Scientist: The target is an RNase H type-1 domain-containing protein from sugar maple, Acer saccharum, and the site spans a strand edge and neighbouring helices. The binder is a nanobody, numbered sequentially along its chain.

Target: MEDEQASEFQWKLHVDGSSNTHGSGAGIVITTPEGDAVECAMRFDFKATNNQAEYEALLAGLRVCIALGADELEIYSDSQVVVNQVLDEYQAREEHTIAYLDIAKRLLRKFKMYKIR

Starting nanobody: QVQLVESGGGLVQAGDSLRLSCAASGLTLSDYFNGWFRQAPGREREFVASIMSNGTTLYGTDSVKGRFAISRDNAKNTMYLQMNSLKPEDTAVYYCAAIDVDSDEPTQDYWGQGTQVTVSS

Structure prediction before any mutation:
Amino acid sequence: MEDEQASEFQWKLHVDGSSNTHGSGAGIVITTPEGDAVECAMRFDFKATNNQAEYEALLAGLRVCIALGADELEIYSDSQVVVNQVLDEYQAREEHTIAYLDIAKRLLRKFKMYKIR
Amino acid sequence: QVQLVESGGGLVQAGDSLRLSCAASGLTLSDYFNGWFRQAPGREREFVASIMSNGTTLYGTDSVKGRFAISRDNAKNTMYLQMNSLKPEDTAVYYCAAIDVDSDEPTQDYWGQGTQVTVSS
């Protein structure tokens, strides 16, 4: 018999702010409930720091997931700092990071359920 | 009253180019998530490209990378999708969307009616 127990999270988002070695960019992979992988490539219109690239990738991925109608989302980020700031384990103190975090939390409220690691 | 109107679709040969336009009224595009999506018969809707307020662009699937370019003219409140080197597998109805992803309210999305792009071999 097939395993009828679905994953708790039907959508998956992987973000990698370090994937573009030739300029400012990032990589995003969105996995749909049907199992399709949507690979996305970002290009920044500015020179991003590593922290900016990681947050920009997260925000863009969340926005595409919302646009595609995702409601239960598991998020994978290679940035432990971003993960821990989103989980309120680390405090953001720098003005640009506080702004990114505020936007990220606003976007996350759009989902019925999410998990980030 | 919000309205998104696509134009520029049609029947073309493989290798041709098309430029799609999406003219918006009743909202300011740069305040919303702006994107192009496509749907071929029997397929799920596929993300094609988006452009953010800060000019950052995002492109889906490896098949469209390098061949498609999204842009926005804020003065005309219009976004564009330039499609080069078209292939038969690009055949689909192309939709533009403006989606309120950043507000605290339930997500409100606006979609155009779609424009058909058909690429013959």

How do they meet?

Colleague: The structures, and whether each change helps or hurts, are computed rather than measured. CDR2 and the adjoining framework pair backbones with target E39, A41 and R43. Binder F33, F37 and F47 cover the helix around target V64, while an acidic CDR3 faces the target's arginines and lysine. Each step alters the incumbent, the best design so far.

Scientist: What do the binder swaps F33Y+T57E+T107N do?

Colleague: They are predicted to be tolerated, ranking about level, so the start remains the incumbent. E57 in CDR2 gains a salt bridge to target R43. Losses elsewhere may offset it: the more polar Y33 in CDR1 leaves target V64 and A67, and CDR3 gives up target I66 and salt bridges to R63 and R106.

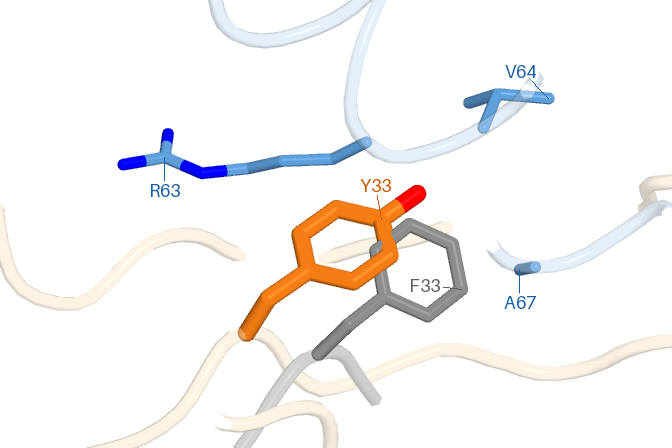
F33Y beside target R63, V64 and A67, with the old side chain gray, the new one orange and target residues blue. Throughout, dashed lines are the polar contacts of just the one model drawn; the text counts only contacts that most of the models share.

Scientist: And G55N+T56S+Y59N, all in CDR2?

Colleague: That ranks better and becomes the incumbent. N55 rests against target D45, which glycine only grazed. S56 stays against target F44 and adds a hydrogen bond to the D45 backbone, while N59 preserves the pairing with target A41. The closer fit to this target loop plausibly explains the gain.

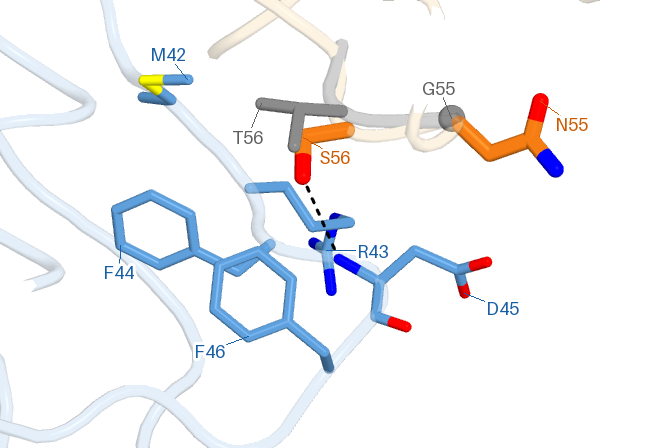
T56S and G55N along target residues M42 to F46.

Scientist: What about M52W+V101Q+D102E?

Colleague: Computed binding goes down. In CDR2, bulky W52 trades target M42 for R63. In CDR3, E102 keeps the salt bridge to target R63, but polar Q101 loses valine's contacts with target I66 and L107. Poorer hydrophobic packing may be the cost.

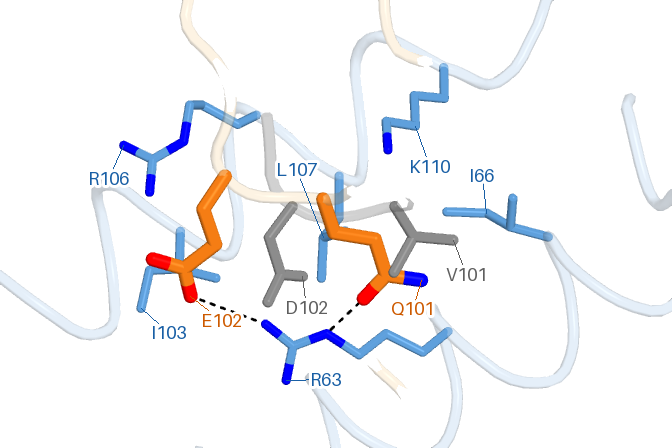
V101Q and D102E among target R63, I66, I103 and L107.

Scientist: How does S56K+T57V+D104Q fare?

Colleague: It ranks far worse. K56 loses serine's hold on target F44 and D45, and V57 no longer pairs with the backbone of target R43, suggesting that CDR2 has loosened. In CDR3, neutral Q104 forfeits the salt bridge to target R109.

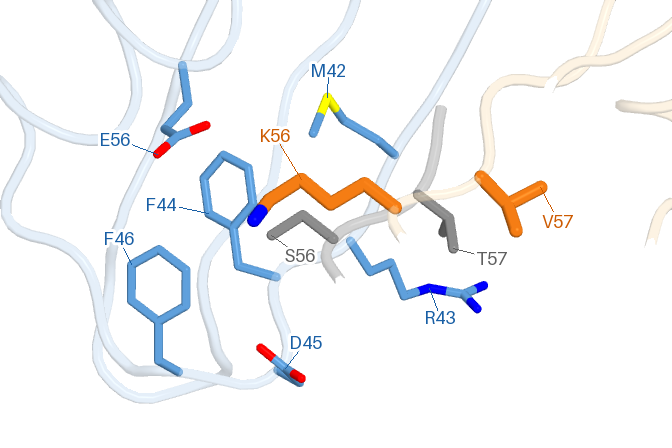
S56K and T57V near target R43, F44, D45 and E56.

Scientist: Take N34V+N54D+E105D.

Colleague: A predicted gain, and the swaps carry forward. The contacts don't explain it. Position 34 in CDR1 has no lasting target contact either way. D54 in CDR2 replaces a hydrogen bond to target E56 with a close like charge, and the shorter D105 in CDR3 loses a backbone hydrogen bond to target K110.

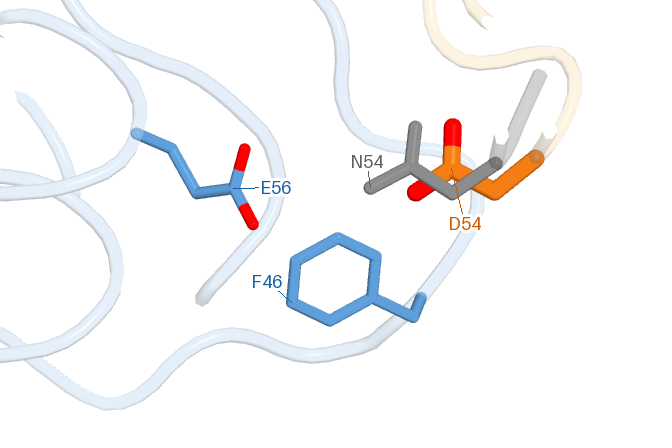
N54D beside target F46 and E56.

Scientist: What comes of F33Y+M52L+N59Y?

Colleague: A large predicted loss. Y33 keeps target R63 but leaves V64, and L52 only skims target M42, where methionine sat snugly. Y59 retains the backbone pairing with target A41, so the lost nonpolar contacts seem the likelier cause.

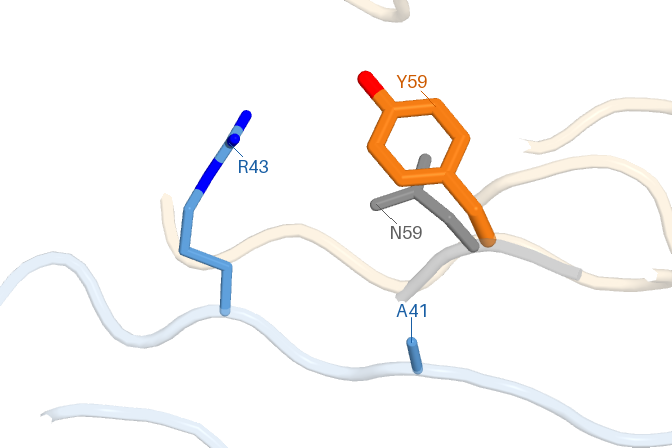
N59Y beside target A41 and R43.

Scientist: And N59W+V101Q+D104E?

Colleague: It ranks worse, for no reason evident in the contacts. W59 still pairs with target A41, Q101 keeps valine's partners and adds a hydrogen bond to target R63, and E104 maintains the salt bridge to target R109.

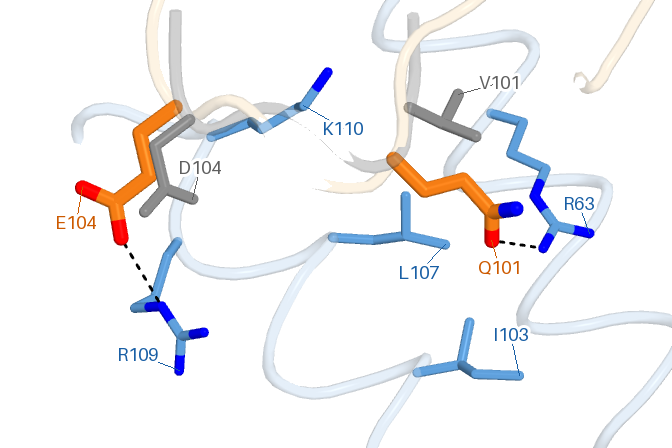
V101Q and D104E near target R63, L107 and R109.

Scientist: Within CDR3, what does D100Y+S103V+D104I do?

Colleague: Computed binding goes down sharply. Positions 100 and 103 lose their backbone hydrogen bonds to target K110, and I104 cannot form aspartate's salt bridge to target R109. V103 does lean on target R106, but these greasier side chains seem poorly suited to so charged a patch.

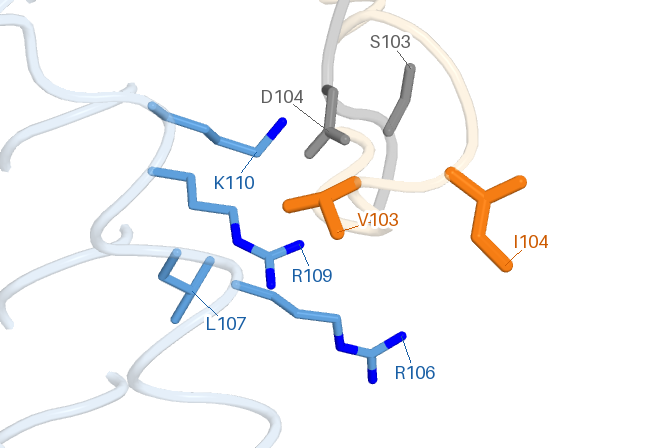
S103V and D104I facing target R106, L107, R109 and K110.

Scientist: How about S56G+L58T+S103D?

Colleague: It is predicted to be severely damaging, and the nanobody cannot be placed reliably. In the incumbent, L58 in CDR2 nestles among target I28, C40, M42 and A60. Smaller, polar threonine would probably fill that patch poorly, and glycine removes the hydroxyl at binder 56, but this is inference from the old contacts alone.

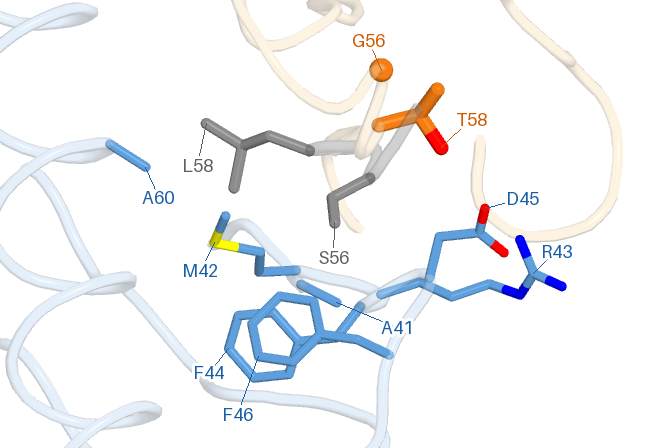
L58T and S56G laid onto the earlier design's pose, near target M42, F44, D45 and A60.

Scientist: What happens with N55D+S56A+N59D?

Colleague: A predicted loss. D55 puts a negative charge beside target D45, and A56 still meets target F44 but cannot make serine's hydrogen bond. A new salt bridge from D59 to target R43 apparently fails to compensate.

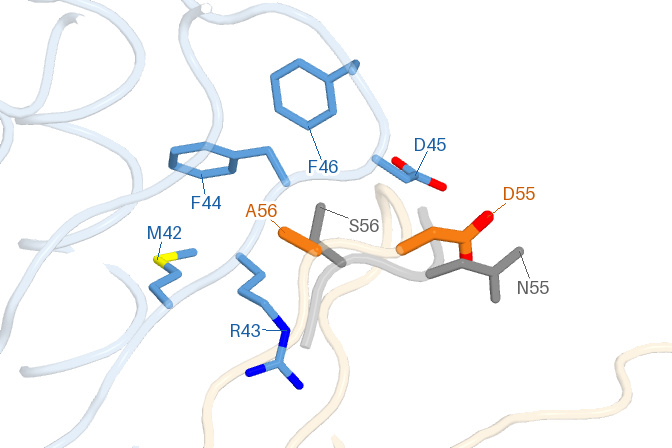
S56A and N55D near target F44, D45 and F46.

Scientist: And F33Y+S56K+N59E?

Colleague: That ranks far worse. K56 reaches across target M42, F44 and F46 and forms a salt bridge with target E56, yet the hydrogen bond to target D45 disappears, as does binder N55's contact there. Y33 again leaves target V64, while E59 holds its backbone pairing. Lysine's extra reach may not repay what is lost.

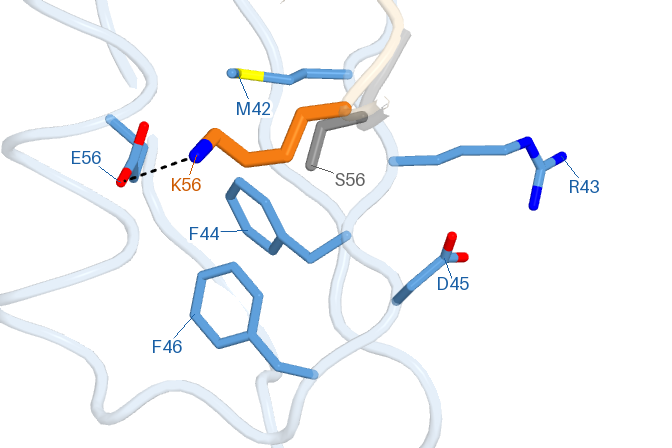
S56K among target M42, F44, D45, F46 and E56.

Scientist: Where does S56N+S103E+D105Y land?

Colleague: It is a large predicted loss. N56 touches target F44 and F46 without bonding to D45. E103 exchanges the backbone hydrogen bond to target K110 for a salt bridge with R109, and Y105 finds no stable partner. The missing hydrogen bonds may be responsible.

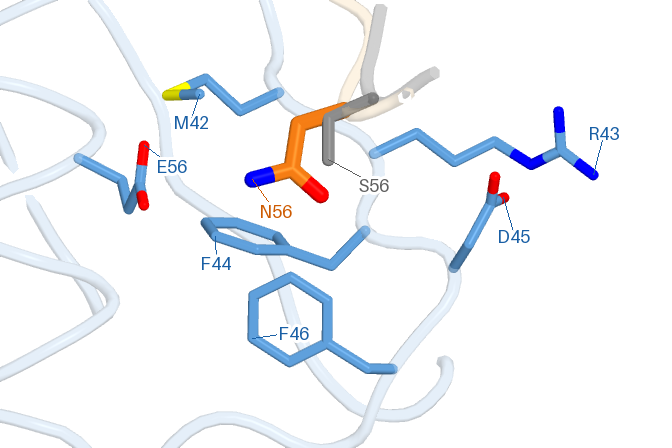
S56N beside target F44, D45 and F46.

Scientist: What of F33E+S56H+V101E?

Colleague: Computed binding goes far down, and no trustworthy placement emerges. Binder F33 lay against target R63 and V64, and V101 against target R63 and L107. Glutamates might complement the arginine but would probably suit its nonpolar neighbours badly, and histidine may crowd the target loop at F44.

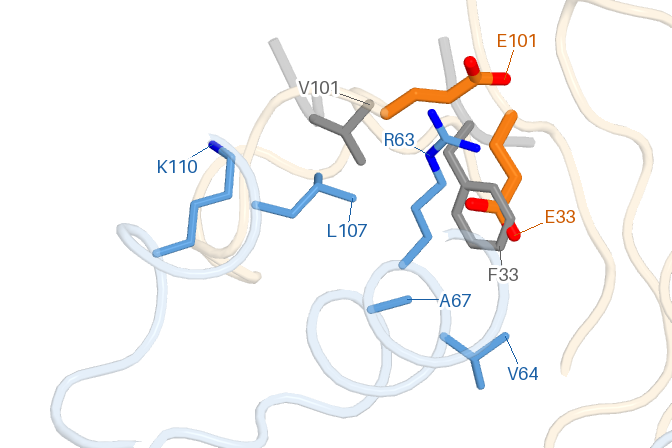
F33E and V101E laid onto the earlier design's pose, near target R63, V64 and L107.

Scientist: Consider F33L+N59Q+D100K.

Colleague: It is predicted to be strongly damaging. The smaller L33 loses target V64. K100 drops the backbone hydrogen bond to target K110 and brings a positive charge toward a basic surface, which is probably unfavorable. Q59 pairs with target A41 as before.

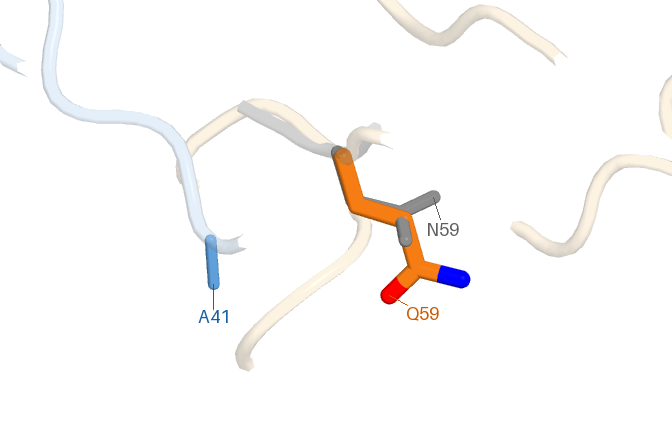
N59Q beside target A41.

Scientist: And N55S+S56A+D105N?

Colleague: It ranks worse, though several contacts look promising. S55 pairs backbones with target D45, N105 makes a backbone hydrogen bond to target K110, and binder D104 gains a salt bridge to target R106. A56 again lacks serine's hydrogen bond, a possible cause that this step doesn't isolate.

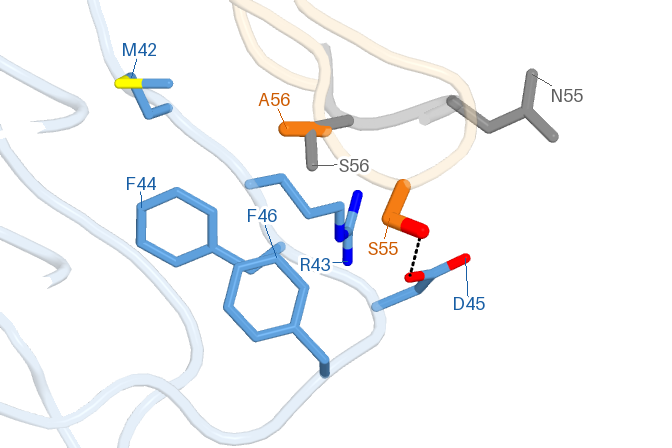
S56A and N55S along target residues M42 to F46.

Scientist: How does F33L+I99V+S103H do?

Colleague: Computed binding goes down steeply. L33 again falls short of target V64, and H103 loses the backbone hydrogen bond to target K110. V99 in CDR3 still meets target A67, making it the less obvious suspect.

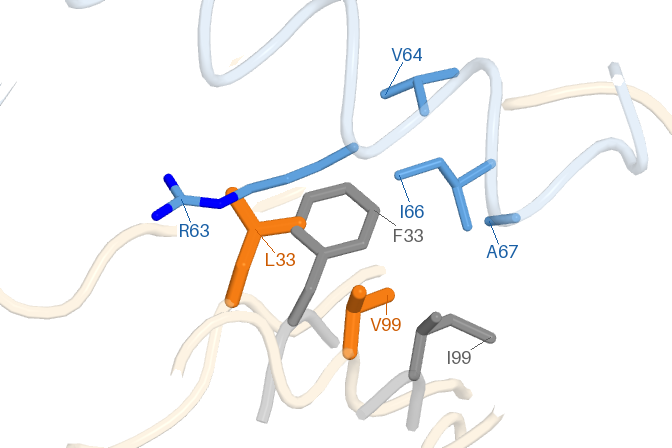
F33L and I99V facing target R63, V64, I66 and A67.

Scientist: What about S56P+T57W+N59L?

Colleague: A large predicted loss. The backbone pairing with target E39, A41 and R43 comes apart, and P56 keeps no lasting contact. Proline restricts the backbone and has no hydroxyl, so it may distort CDR2, though the neighbouring swaps could contribute.

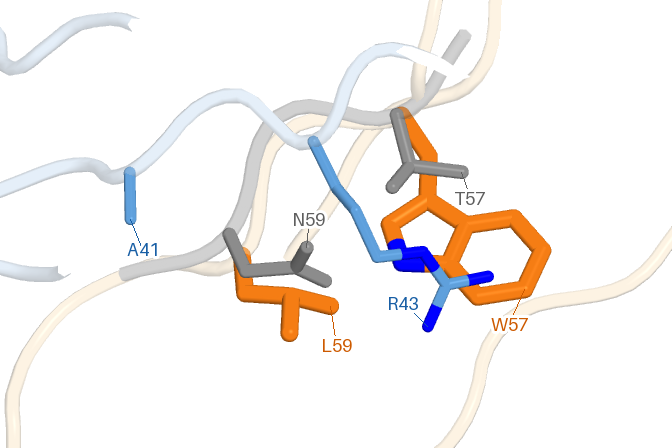
T57W and N59L beside target A41 and R43.

Scientist: And D54G+T107G+D109T?

Colleague: That ranks better and becomes the incumbent. G54 removes the like charge near target E56, and binder N55 and S56 gain hydrogen bonds to target D45, so CDR2 may settle more comfortably. In CDR3, previously without steady contacts at these positions, G107 and T109 merely brush the target helices, while binder V101 and S103 lose their contacts. No single swap can take the credit.

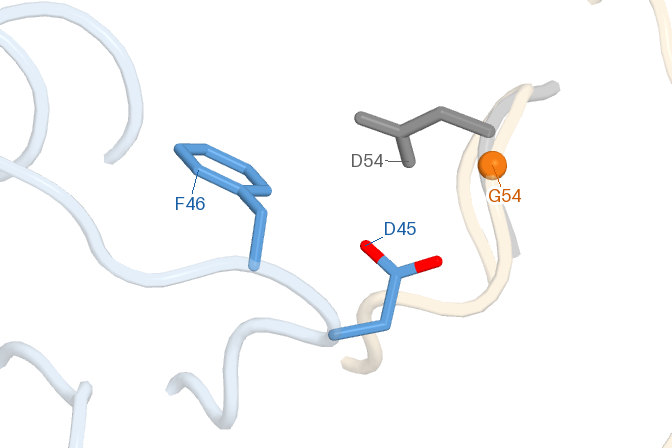
D54G beside target D45 and F46.

Scientist: Which design is best overall?

Colleague: That one, combining N34V+N54G+G55N+T56S+Y59N+E105D+T107G+D109T relative to the start. It ranks far better than the starting nanobody, with a confidently predicted interface.

Final nanobody: QVQLVESGGGLVQAGDSLRLSCAASGLTLSDYFVGWFRQAPGREREFVASIMSGNSTLNGTDSVKGRFAISRDNAKNTMYLQMNSLKPEDTAVYYCAAIDVDSDDPGQTYWGQGTQVTVSS

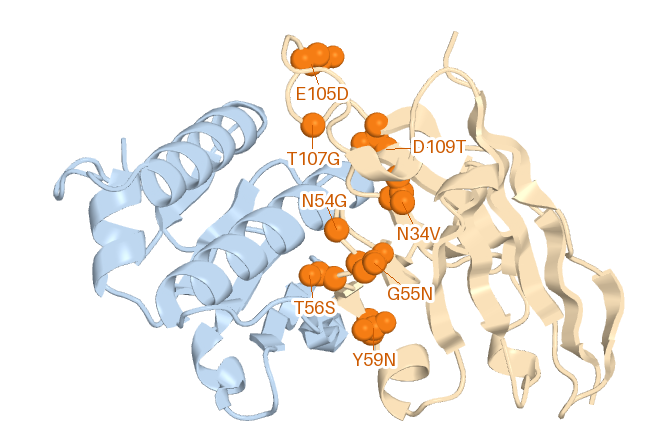
The final complex, with the target pale blue, the binder pale orange and side chains that differ from the start as orange spheres.

Scientist: So what does this target want from a binder?

Colleague: Swaps came in groups, so preferences at single positions are inferences. The predictions favor a CDR2 whose backbone at 57 and 59 pairs with target R43 and A41. They favor asparagine at binder 55 and a small hydroxyl side chain at 56, both against target D45. Every step replacing S56 ranks worse. The best design also leaves binder 54 uncharged near target E56, although aspartate there was part of an earlier gain.

They favor nonpolar cover too: binder L58 and M52 at target M42, phenylalanines 33 and 47 at target V64, and F37 and I99 at target A67. An acidic CDR3 suits the basic helices, with binder D100 and D105 finally bridging to target R63 and K110, though the partners shift between designs.

They disfavor bulk or proline at binder 56, an acid at 55, giving up the ring at 33, and hydrophobic or positive replacements for the CDR3 acids at 100 and 104. A new salt bridge is no assurance of a predicted gain when packing or hydrogen bonds are lost alongside it.